The binder covered a surface of Ribonuclease PH from Caulobacter vibrioides made of an exposed strand edge, the loops at either end of it, and a neighbouring helix whose aromatic side chains lay among charged ones.

The target sequence was: MRPSERAPDQLRAVTLETGVNRYAEGSCLIGFGHTKVLVTATVEENVPGWMRNKGAGWVTAEYGMLPRATHTRGRREAAAGKQTGRTQEIQRLIGRSLRAVVDLKALGERQITLDCDVVQADGGTRTAAITGAWVALRLATKYLLDEGVLKTDPILGQVAAVSCGVFNGVPVLDLDYEEDSNAEADSNFVLTGVGDIVEIQATGEKRGFTRAEFESLYGLAEKGINELFALQRAAIGG

The starting design, a minibinder of 78 residues, was: QDDKEELFDAVEEGQKALEAASSDSSGGRWSLRISLDDDDDDDDDDDAILIRFDGKPLRLSISRVDDDDDDDDRSRRR

Co-folded model of the target and the binder:
Amino acid sequence: MRPSERAPDQLRAVTLETGVNRYAEGSCLIGFGHTKVLVTATVEENVPGWMRNKGAGWVTAEYGMLPRATHTRGRREAAAGKQTGRTQEIQRLIGRSLRAVVDLKALGERQITLDCDVVQADGGTRTAAITGAWVALRLATKYLLDEGVLKTDPILGQVAAVSCGVFNGVPVLDLDYEEDSNAEADSNFVLTGVGDIVEIQATGEKRGFTRAEFESLYGLAEKGINELFALQRAAIGG
Amino acid sequence: QDDKEELFDAVEEGQKALEAASSDSSGGRWSLRISLDDDDDDDDDDDAILIRFDGKPLRLSISRVDDDDDDDDRSRRR
């Protein structure tokens, strides 16, 4: 039995609140249960120097945790003077996940930066960030389309992510922190709306998981991500 | 579908290879990474298995992870 009393195939309560930042071209506050991540999408009408004159844009992400996102106060990385490897990996993952569903040539010579700030951490911050960042990105590109800056929609489809793990021998969907802390194995799945795999990361904490367990985790991730796609569409007015 | 079965076979074969090599360890953590095989920077793992899934190339790597070679907080940070 899960401490959360959820069924093995049950997501935490998902919330997606848009338009939460008055300055950014897109914004979303996503919640997976008690996990809350604030995402803004900022458009700049230039590209990094290495992208100039290629007729294409760029999408990138930055990720961080607020000091009080956790039970005890954590240091700001800016105050410590150094990003951790985990932070760098997560922001690369978010950027790569979003680029998997963006036509960079249709975006044109501009860049969009997704800033993901964990307000409250209870497990699944990177998967919440990816899922909320797609919403913020969709809104920012819609703004550009509505303004006539873009002629062609650069968004190719949806992308979303969930965690799955083996908890007390049972494959379960969407681990909270307590469950993740005690799981035999944990994983993160990033899938697109047409079922493409962007990334699967899995760690066997005490043992590897069996083929049957991996098949179960994959099926749970598909179910959970398909539910997230519907919620993303609802959040953007579709 | 056949692509999912190929993926599952590749994961299973990778785990078998890791288990065969574990005779020199006290048991440990292992990690699996599956990602699009695109020109996305410095992910040049010569040991990666290449498979296709829905017509797209994937890189699959499975490796043993030592307990103390991670230089940032684990996912267990609160």

Every structure and every effect on binding described here was a computational prediction, and none was measured.

The binder's first helix lay against the target's R211, F214, E215, Y218 and E222. Its first strand paired with the target's strand edge, through backbone hydrogen bonds from W30, L32, I34 and L36 to the target's G204, A202, I200 and V198, respectively. Its C-terminal tail reached toward the target's Y177 and D180. Each mutant was made from the working design, the best up to that point, and compared with it.

The first edit, R74→S in the binder's tail, was predicted to leave binding about as potent as in the working design. The arginine had only grazed the target's R86, whereas the serine lay against it and hydrogen-bonded through both backbone and side chain. A small polar residue would seem an easier neighbour for an arginine, but the new bonds brought no evident gain, and R74 stayed.

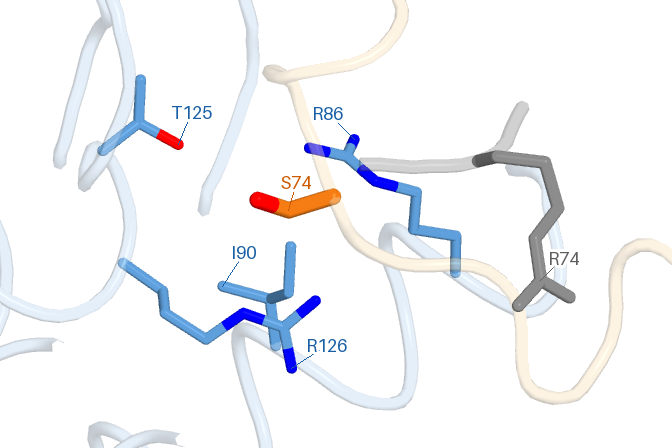
R74→S near the target's R86 and T125, with the old binder laid onto the new pose, the old side chain in gray, the new one in orange and target residues in blue. Each close-up shows one of several predicted models, with close polar atoms joined by dashes; the text goes by what most predictions agree on, which may be fewer bonds.

Versus the working design, the tail mutant R78→N was expected to bind about equally well. The arginine had rested on the target's Y177, while the asparagine settled against the target's T125 and made a backbone hydrogen bond with it. The binder's W30 also lost its contact with the target's G204 and its bond to the R207 backbone. The tail appeared to have exchanged one resting place for another, and the edit was dropped.

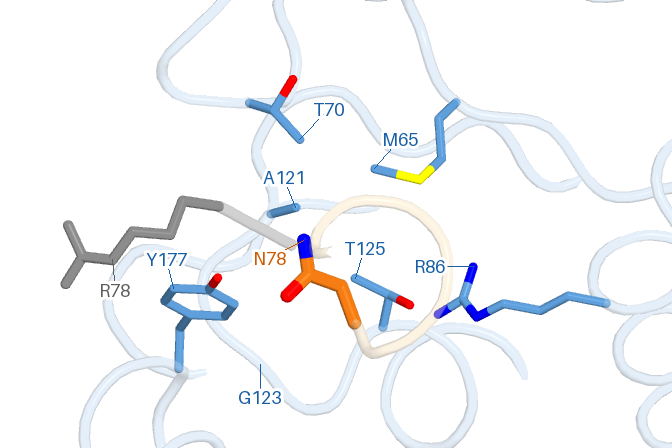
R78→N among the target's T70, T125 and Y177, with the old binder laid onto the new pose.

Carrying R78→M, the binder was probably no stronger or weaker. Methionine kept the contact with the target's Y177 and added T70 and H71. Other tail contacts shifted, while the binder's L7 left the target's F214 and W30 loosened as before. Since charged, polar and nonpolar side chains fared alike, position 78 seemed to contribute little, and it remained arginine.

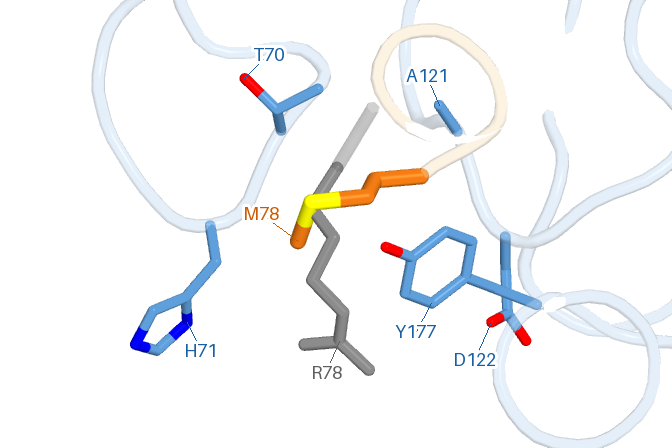
R78→M beside the target's T70, H71 and Y177.

R33→H, in the binder's pairing strand, left the modelled potency much the same. Arginine had formed a salt bridge with the target's E199, but close to the positive R96. Histidine hydrogen-bonded to E199 and touched the target's Q201, while the binder's W30 lost hold of the target's R207. Relief from repulsion may have offset the lost bridge. The edit was not kept.

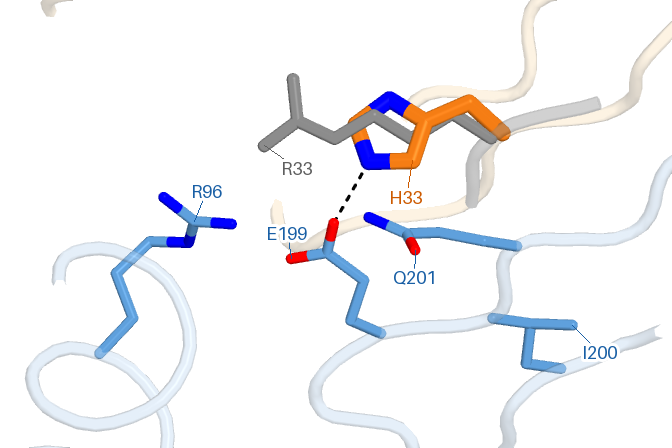
R33→H with the target's R96, E199 and Q201.

The mutant K4→D, near the start of the binder's first helix, was predicted to bind far worse than the working design. Lysine had done double duty, laying its hydrocarbon stem on the target's Y218 and pairing its charge with E222. The short aspartate lost the ring contact and placed a negative charge beside that glutamate. Both changes plausibly contributed, although this mutant could not separate them. K4 was retained.

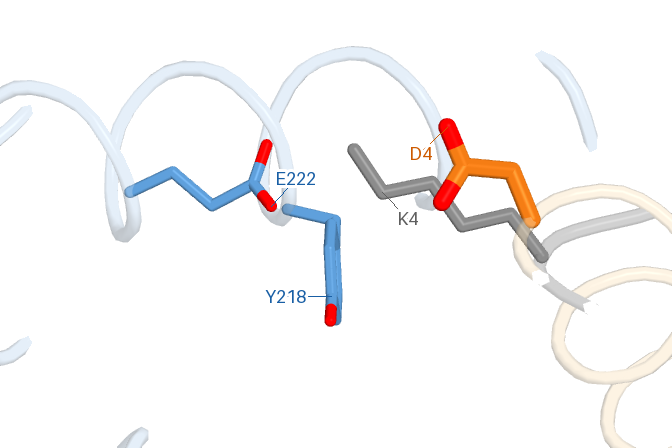
K4→D next to the target's Y218 and E222.

With D9→E in the same helix, the binder's predicted strength hardly moved. Aspartate had made a salt bridge with the target's R211, which the longer glutamate scarcely reached. The binder's E5 and E12 also paired with that arginine and may have made the bridge dispensable. D9 stayed.

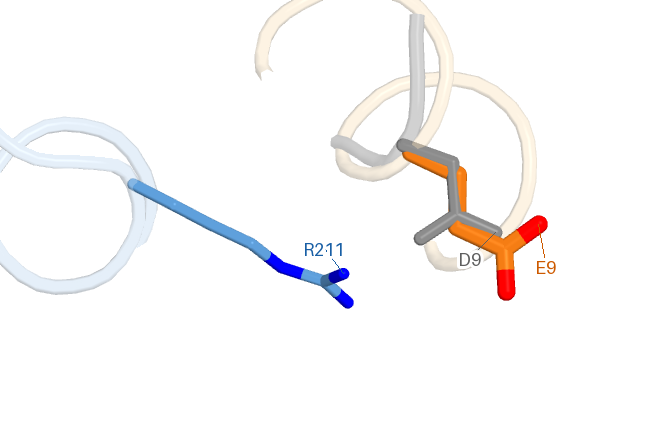
D9→E near the target's R211.

I34→V, in the pairing strand, was computed to leave potency about where it had been. Valine preserved both the backbone bonding and the side-chain contact with the target's I200. Both residues are β-branched and suit a strand, so isoleucine's extra carbon apparently mattered little. The working design was unchanged.

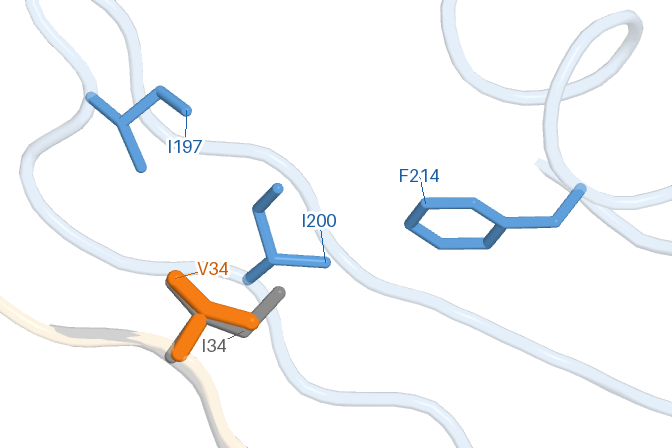
I34→V among the target's I197, I200 and F214.

Against the working design, the helix mutant F8→R was expected to bind far worse. Phenylalanine had nestled among the target's R211, F214, E215 and Y218. With arginine, no reliable bound arrangement emerged, so its contacts could not be read. A likely explanation was that a charged group had replaced a ring in a partly aromatic site, next to the already positive R211. The edit was rejected.

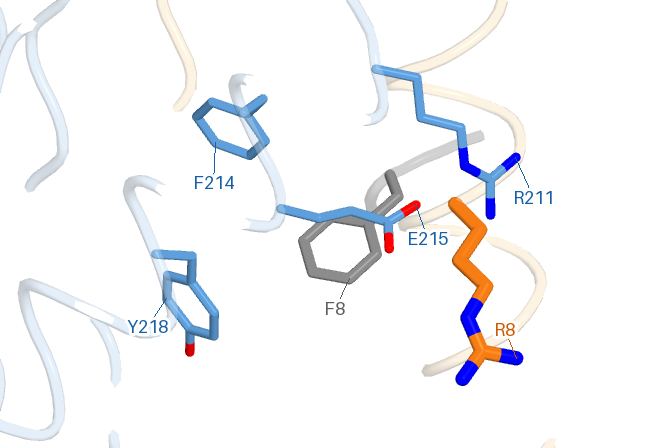
F8→R by the target's R211, F214, E215 and Y218, with the mutant laid onto the earlier design's pose.

Bearing R33→E, the binder was probably about as strong as the working design. The strand's salt bridge to the target's E199 became a meeting of like charges, though the repulsion from R96 disappeared. Lying between opposite target charges, position 33 may have had no clear preference, which also fitted the histidine result. Arginine remained.

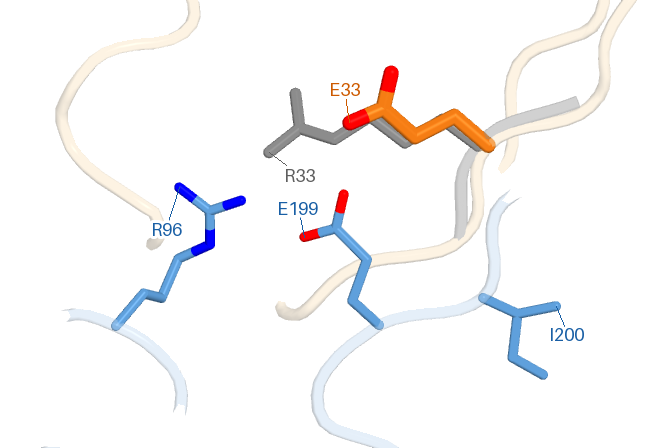
R33→E with the target's R96 and E199.

E5→Q, in the first helix, made little difference to predicted potency and was set aside. The salt bridge to the target's R211 became a neutral hydrogen bond, and the binder's L36 lost its side-chain contact with the target's V198. As at position 9, a single bridge to R211 seemed expendable while the other acids remained.

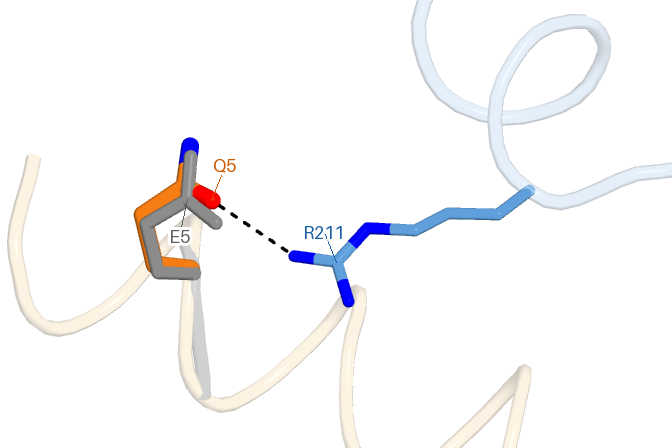
E5→Q beside the target's R211.

The mutant F8→M was modelled as binding worse than the working design. Methionine touched the target's R211, F214, E215 and Y218 just as phenylalanine had, so the contacts alone did not explain the loss. A flexible chain may have filled the site less well than a flat, rigid ring. The drop was smaller than with arginine, suggesting that nonpolar character supplied part of what the site needed. F8 was kept.

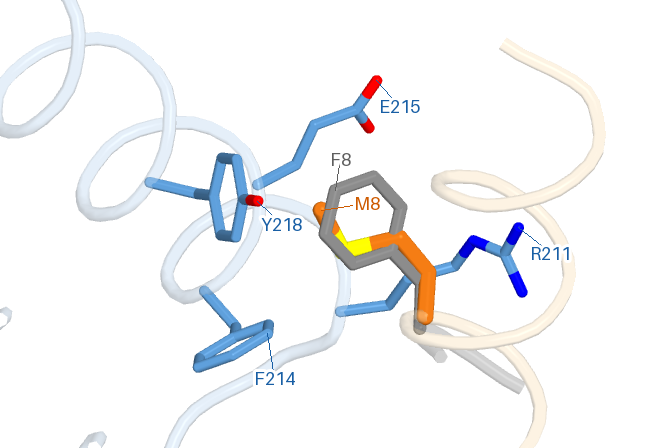
F8→M among the target's R211, F214, E215 and Y218.

Carrying R76→Y in its tail, the binder was probably no different in strength. A bond from this residue's backbone to the target's Y177 gave way to tyrosine contact with the target's T70, and the binder's R78 came to rest on the target's D180. The tail had again rearranged without apparent benefit, and the edit was left behind.

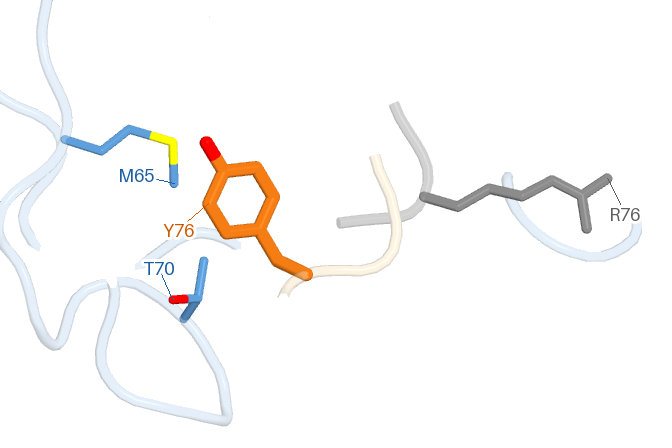
R76→Y near the target's M65 and T70, with the old binder laid onto the new pose.

G28→L, in the loop before the pairing strand, was predicted to make the binder more potent than the working design. Glycine had brushed the target's G204 and K206, and leucine only skimmed G208, so direct contact hardly accounted for the gain. The neighbouring binder residue R29, however, traded its salt bridge with the target's E205 for a hydrogen bond to that residue's backbone and lay along K206 and R207. The binder's L7 also left the target's F214. Replacing flexible glycine may have steered the loop into a better fit. This mutant became the working design.

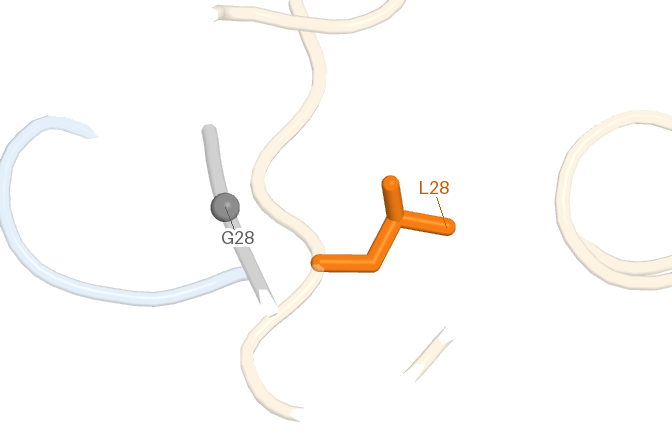
G28→L with the old binder laid onto the new pose and no target residue close enough to be drawn.

Versus that new working design, D54→Q, in the loop after the binder's second strand, was expected to bind better. Aspartate had sat close to the target's D196, acid against acid. Glutamine hydrogen-bonded to D196 and to the backbone of the target's V194. Its neutral amide can donate hydrogen bonds, so it probably turned a repulsion into an attraction. The edit was carried forward alongside L28.

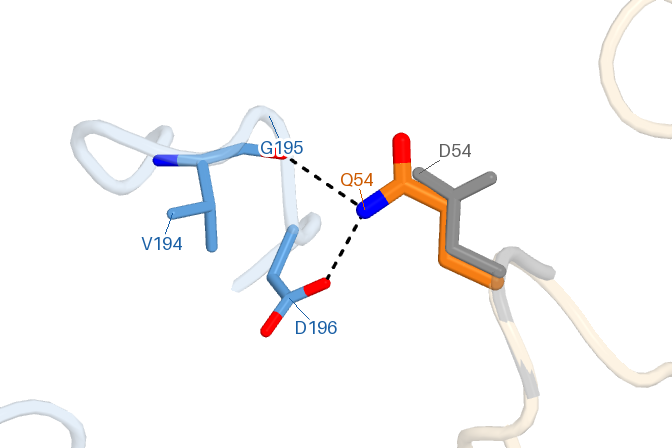
D54→Q beside the target's V194, G195 and D196.

With W30→V at the start of the pairing strand, the binder was probably about as strong as the working design. Valine kept the backbone pairing with the target's G204 and the contact with F209, but no longer covered G208. The binder's S31 also lost a hydrogen bond to the target's T203, while its R77 gained a salt bridge to the target's D180. The large indole appeared unnecessary, but valine offered no advantage and was not adopted.

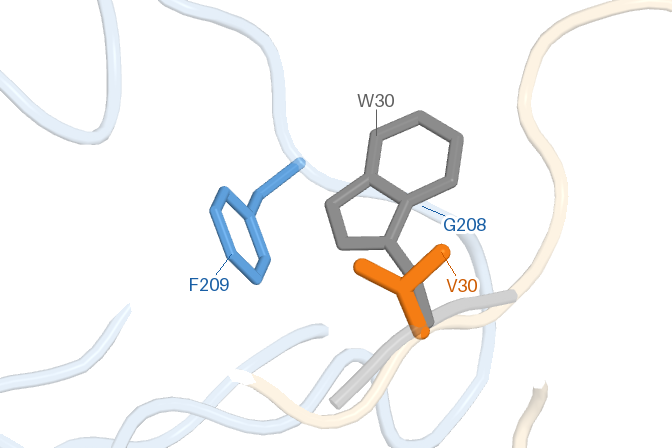
W30→V against the target's G208 and F209.

R74→S, now made in the design containing L28 and Q54, again left predicted potency essentially unchanged. Here the arginine had formed a salt bridge with the target's E205, and the serine made only glancing contact with the target's M65. The same edit had thus produced different contacts in two backgrounds without changing the outcome, as might be expected of a mobile tail. R74 remained.

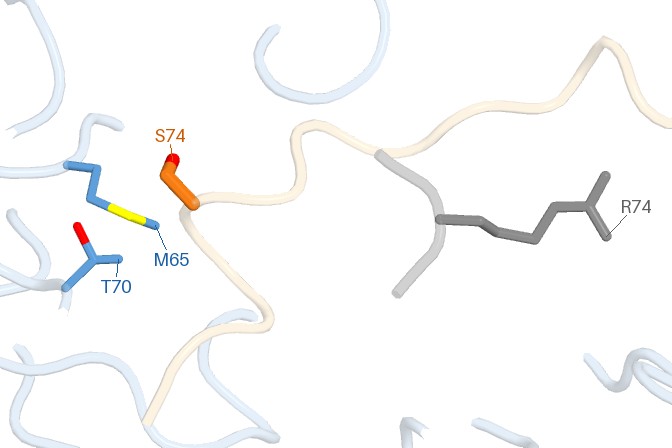
R74→S near the target's M65 and T70, with the old binder laid onto the new pose.

The best design overall combined G28→L and D54→Q, and was predicted to bind far better than the start, with a confidently modelled interface.

Its sequence was: QDDKEELFDAVEEGQKALEAASSDSSGLRWSLRISLDDDDDDDDDDDAILIRFQGKPLRLSISRVDDDDDDDDRSRRR

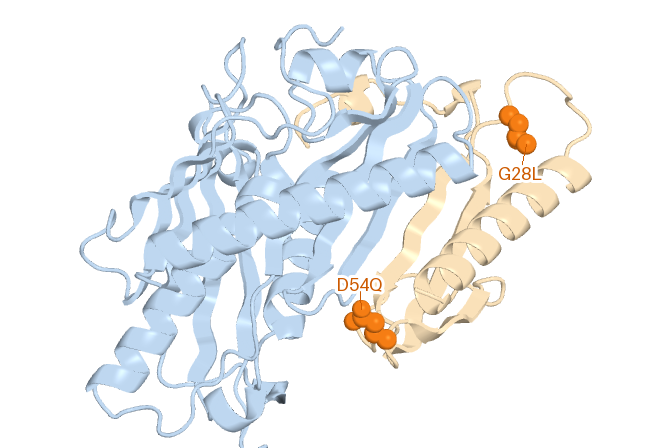
The whole final complex, with the target in pale blue, the binder in pale orange and the side chains that differ from the start as orange spheres.

For this target, the predictions favored a helix anchored by phenylalanine at binder position 8, against the target's F214 and Y218, and by lysine at position 4, spanning the target's Y218 and E222. Methionine and especially arginine at 8, and aspartate at 4, were the substitutions to avoid. Acids at binder positions 5, 9 and 12 surrounded the target's R211, although the bridge from either 5 or 9 could be spared.

The final model also kept the backbone pairing along the target's V198 to G204, with nonpolar side chains at binder positions 30, 32, 34 and 36. Valine sufficed at 30 or 34, and position 33 tolerated either charge. In the flanking loops, the predictions favored leucine over glycine at binder position 28, and a neutral hydrogen-bond donor over an acid at 54, facing the target's D196. New contacts made by the tail brought no predicted reward.